Student: The target is a plant cysteine proteinase inhibitor: MDTTDMKKLEMEEEDEEEEILGGIFEVEGSQSDPTINSLARFAVDQHSKKENAIVEFVKVVNAKIQDVAGVLYYITLEAKVGEKVNVYEAKIWEQSWLDLKELTEFKLVGDAPSVDSGKKA

The starting design is an 83-residue minibinder: SNVTLEEVLEKSHELAEEIKYSEPARLFNKVMEKAYKVIKNGEPLSEELDKALDDLVEKMIPEAKEHTKELADLIKQYIREQN

Where do they meet?

Tutor: Around the target's V68, A69 and G70 loop, its strand residue W93, and its helical W97 and L98. The binder covers this largely nonpolar patch with its first two helices and the loop between them. All structures and changes in binding here are computed, not measured.

Student: Does N29→D impair binding of this binder to the target?

Tutor: Yes, predicted binding is impaired. N29, in binder helix 2, hydrogen-bonds to the backbone of target V68 and G70 and rests against A69 and W97. The candidate has no reliable pose, but aspartate lacks the amide's hydrogen-bond donor and probably puts a charge where it is poorly accommodated.

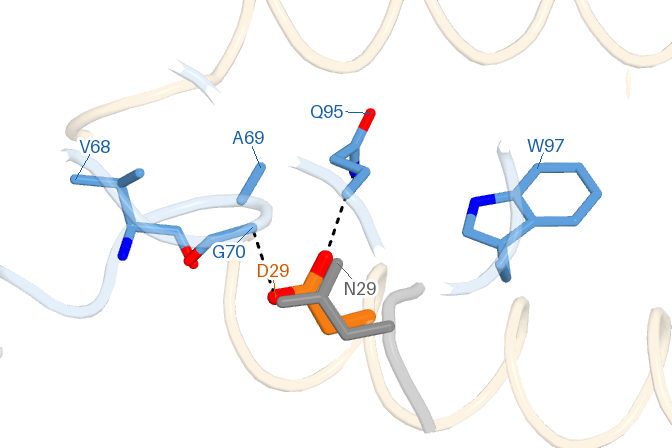
N29→D near target V68, A69, G70 and W97, with the old side chain gray, the new one orange and target residues blue. In every panel, a dashed line is a polar contact in that particular model; the text goes by what most predictions agree on, which may be fewer bonds.

Student: What's K20→A likely to do to binding?

Tutor: Likely diminish it, by the prediction. K20, in the binder's loop, lies against target V68, L72 and W93 and shares a backbone hydrogen bond with A69. The new pose is uncertain, though alanine presumably leaves bare the surface that lysine's long carbon chain covers.

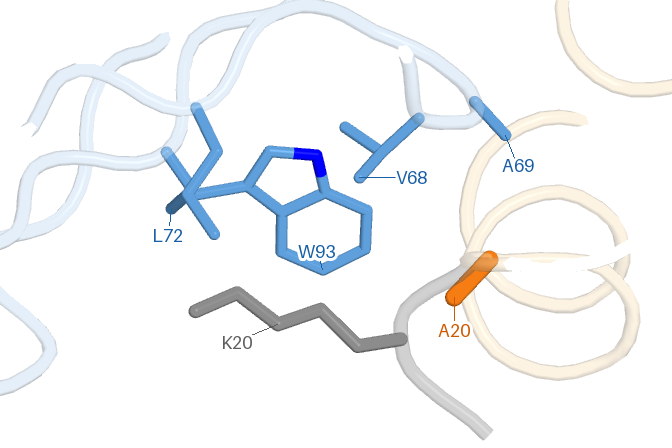
K20→A beside target V68, A69, L72 and W93.

Student: Would R26→H help or hurt the interaction with the target?

Tutor: Neither, really, as modelled. R26 in binder helix 2 forms a salt bridge with target D67, which histidine only grazes. That suggests the bridge contributes little. The starting design remains the baseline.

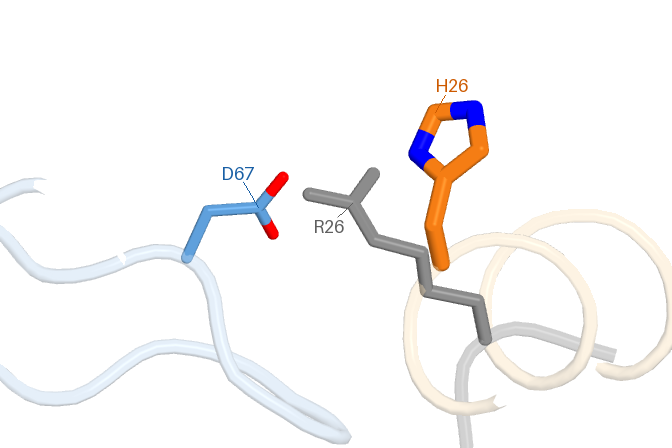
R26→H beside target D67.

Student: Does H67→S impair binding?

Tutor: No; predicted binding is left intact. This position is in binder helix 4, and neither side chain keeps contact with the target. The mutation isn't kept.

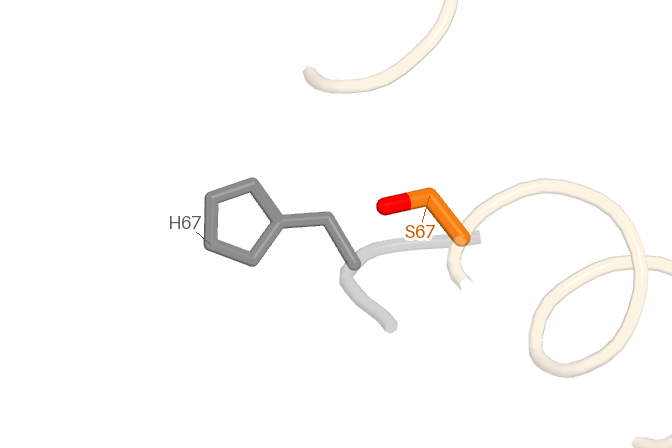
H67→S, with no target residue close enough to draw.

Student: What's A16→M/E33→F likely to do?

Tutor: It's expected to diminish binding. A16 in binder helix 1 sits against target W93, while E33 in helix 2 just brushes target S96 and W97. The candidate can't be placed with confidence. Methionine may crowd W93, but either mutation could be responsible.

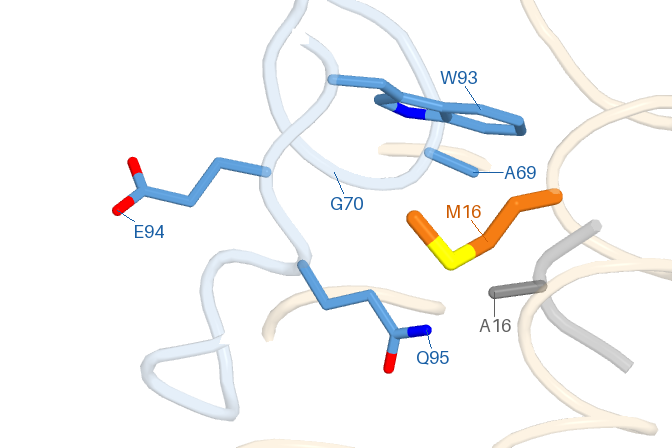
A16→M near target A69, W93 and Q95.

Student: Would A25→M help or hurt?

Tutor: Hurt, according to the prediction. A25, in binder helix 2, tucks its methyl group against target V68 and A69. No dependable pose emerges with methionine, whose length plausibly holds the helix away from that loop.

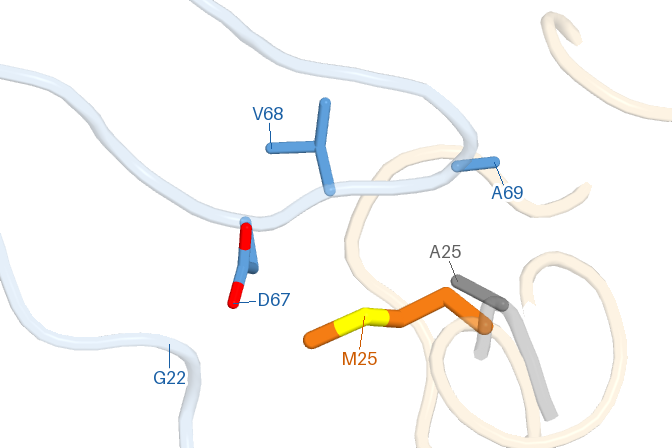
A25→M near target D67, V68 and A69.

Student: Does H13→R impair binding?

Tutor: No; computed binding stays about level. H13, in binder helix 1, touches target W93 and hydrogen-bonds to E102. Arginine instead touches target L100 and forms a salt bridge with E102. It looks like an even trade, and the baseline keeps histidine.

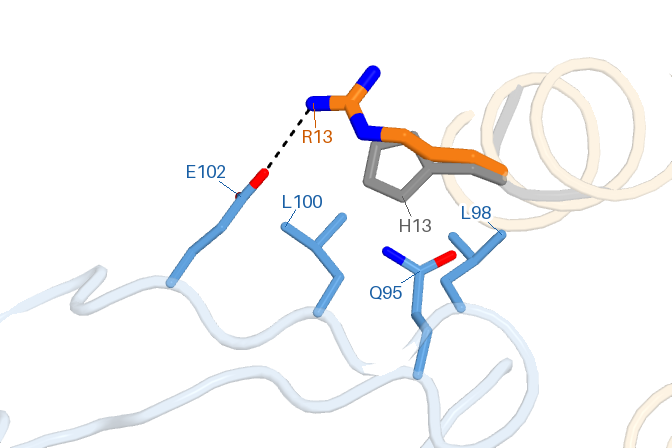
H13→R near target Q95, L98, L100 and E102, with the old binder laid onto the new pose.

Student: What's K20→L/E23→K likely to do to binding?

Tutor: Likely enhance it, as modelled. Both positions are in the binder's loop. L20 gives up target L72 but keeps V68, W93 and the backbone bond to A69. K23 reaches target L21, whereas E23 has no lasting contact. Leucine may suit this greasy patch by covering it without a charge, but neither mutation is tested alone. The pair enters the baseline.

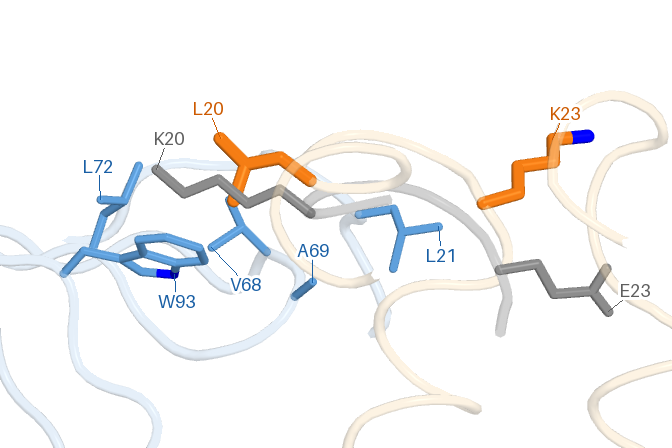
K20→L/E23→K with target L21, V68, A69, L72 and W93.

Student: Would I19→L help or hurt the interaction?

Tutor: Hurt, and the predicted loss is large. I19, at the end of binder helix 1, presses against target A69, and leucine yields no trustworthy pose. These side chains are the same size but branch at different carbons, so the fit probably depends on shape as well as hydrophobicity.

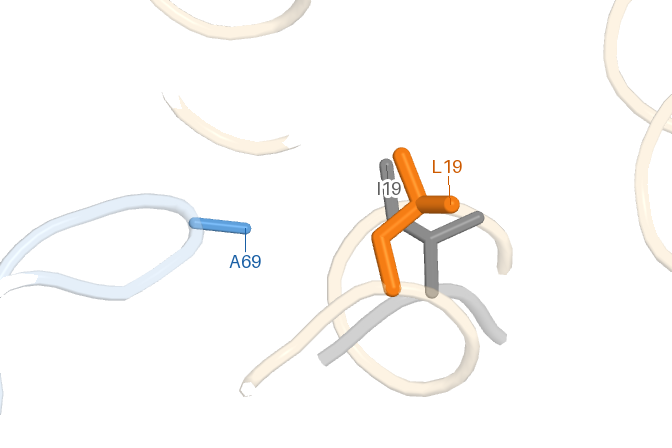
I19→L beside target A69.

Student: Does A16→V impair binding?

Tutor: Yes, it's predicted to. Valine keeps target W93 and adds A69 and Q95. Elsewhere, though, binder H13 loses target W93, and binder A25 loses target A69. The extra bulk seems to push neighboring contacts apart, so a residue can touch more of the target while the design gets worse.

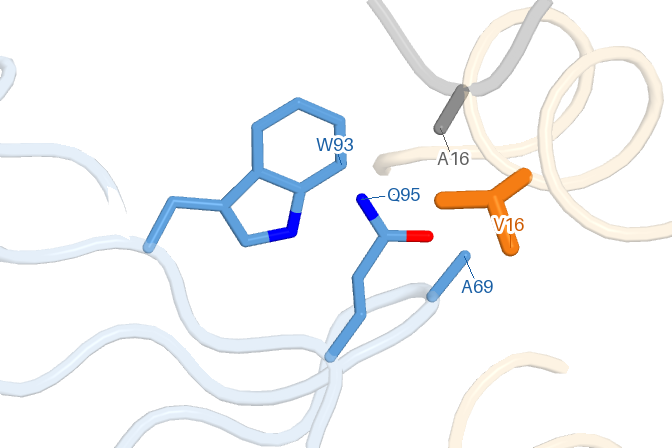
A16→V among target A69, W93 and Q95.

Student: What's E33→K likely to do?

Tutor: Likely nothing, by the computation. Either side chain lies against target W97, and binder H13 picks up target L100. Reversing the charge here apparently matters little, so the baseline keeps E33.

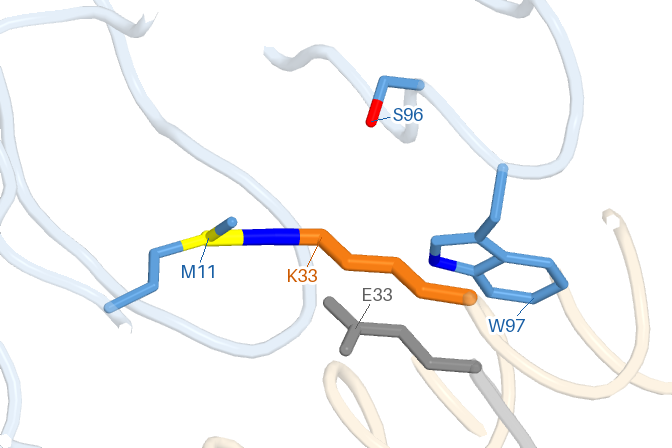
E33→K near target M11, S96 and W97.

Student: Would L9→K help or hurt?

Tutor: Help, the prediction says. In binder helix 1, lysine preserves leucine's contact with target L98, and binder H13 now touches L98 too. Lysine's carbon chain may supply the packing while its charged tip stays in water, although the contacts don't fully explain the gain. K9 joins the baseline.

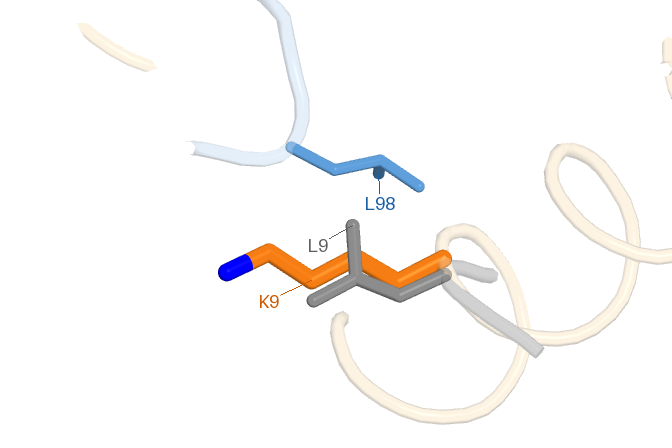
L9→K beside target L98.

Student: Does R26→A impair binding?

Tutor: No; modelled binding is left intact. The salt bridge to target D67 disappears, as does binder H13's contact with target L98. The bridge again looks dispensable, but with no gain, R26 stays.

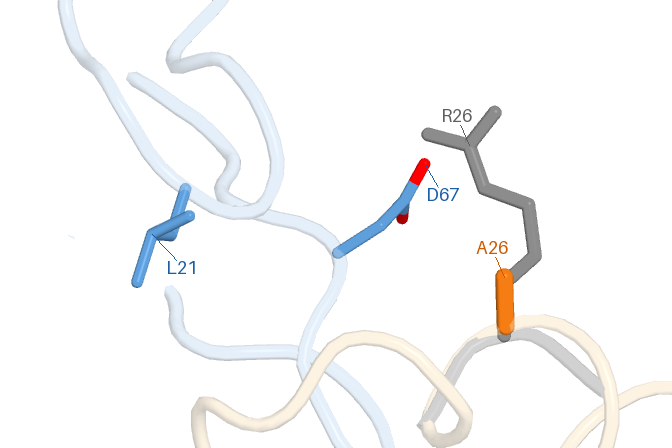
R26→A near target L21 and D67.

Student: And what's R26→S likely to do?

Tutor: Likely diminish binding, in the prediction. Serine also loses target D67, but since alanine and histidine do without the bridge, the contacts don't account for this. One possibility is that serine, a fairly poor helix former, supports binder helix 2 less well.

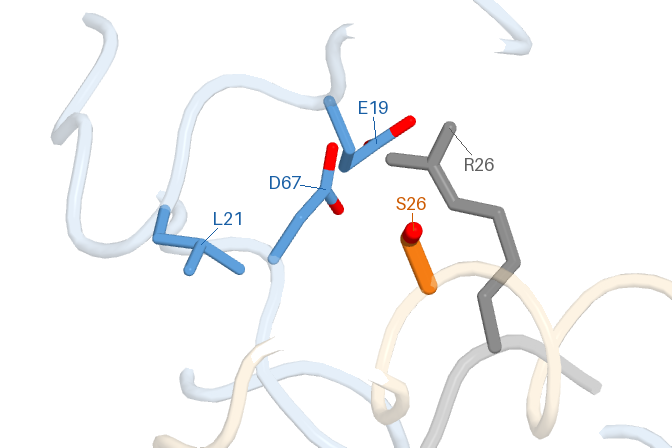
R26→S near target E19, L21 and D67.

Student: Would Y36→F help or hurt the interaction?

Tutor: It's predicted to help. Both rings, in binder helix 2, lie against target W97 and L98. With the hydroxyl gone, binder H13 gains packing and a hydrogen bond with target Q95, and binder A16 reaches target W97, while binder N29 loses it. The less polar ring may let the helices settle more favorably around W97. This candidate becomes the baseline.

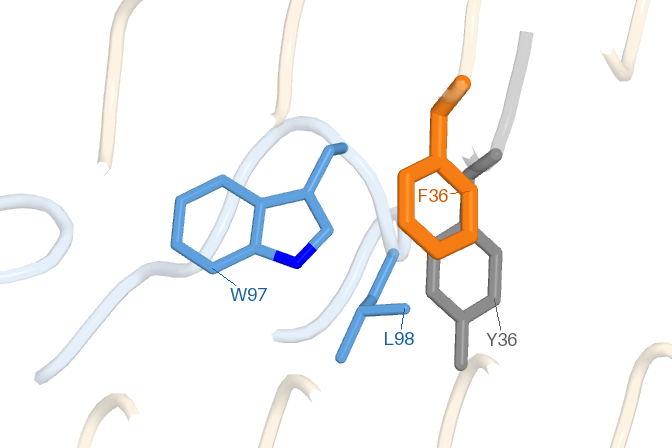
Y36→F against target W97 and L98.

Student: Does A16→I/K30→I impair binding?

Tutor: Yes, predicted binding is severely impaired. I16 keeps target W93 and W97 and adds A69 and Q95, while position 30, in binder helix 2, has no persistent contact either way. Binder K23 gains target L21 and binder N29 regains W97, but binder S12 loses its hydrogen bond to W97 and binder H13 loses L98. Crowding at position 16 would agree with the valine result, though K30→I could contribute.

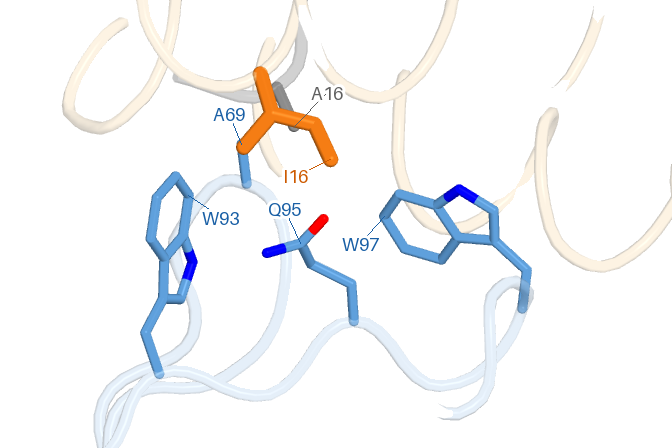
A16→I among target A69, W93, Q95 and W97.

Student: Which design ranks best overall?

Tutor: The one carrying L9→K/K20→L/E23→K/Y36→F, which has a confidently modelled interface and is predicted to bind far better than the start: SNVTLEEVKEKSHELAEEILYSKPARLFNKVMEKAFKVIKNGEPLSEELDKALDDLVEKMIPEAKEHTKELADLIKQYIREQN

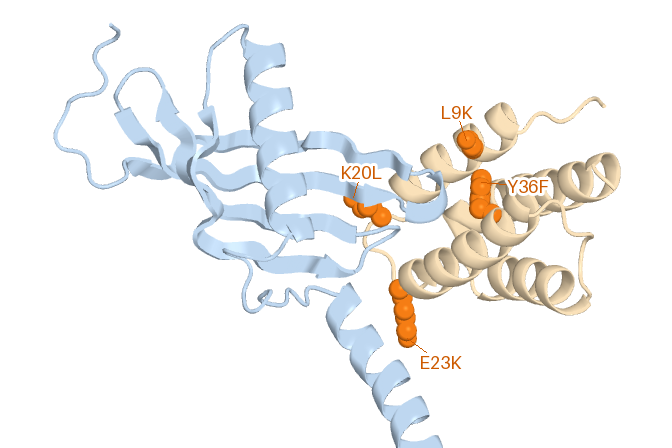
The final complex, with the target pale blue, the binder pale orange and side chains that differ from the start as orange spheres.

Student: So what does this target want from a binder?

Tutor: The predictions favor a close, mostly nonpolar fit. Around the target's V68 to G70 loop, that means binder isoleucine at 19, a small alanine at 25, and asparagine at 29 to hydrogen-bond with the backbone. Position 20 favors a substantial carbon chain against target V68 and W93, with leucine doing best in the company of K23. Binder Y21 and F28 also touch that loop, though neither is varied.

Around target W93, W97 and L98, they favor binder alanine at 16, phenylalanine over tyrosine at 36, and lysine over leucine at 9. Binder M32 adds packing, and S12 and H13 add hydrogen bonds. There is latitude for arginine at 13, histidine or alanine at 26, and lysine at 33.

They argue against extra bulk at binder positions 16 and 25, leucine at 19, alanine at 20, serine at 26 and aspartate at 29.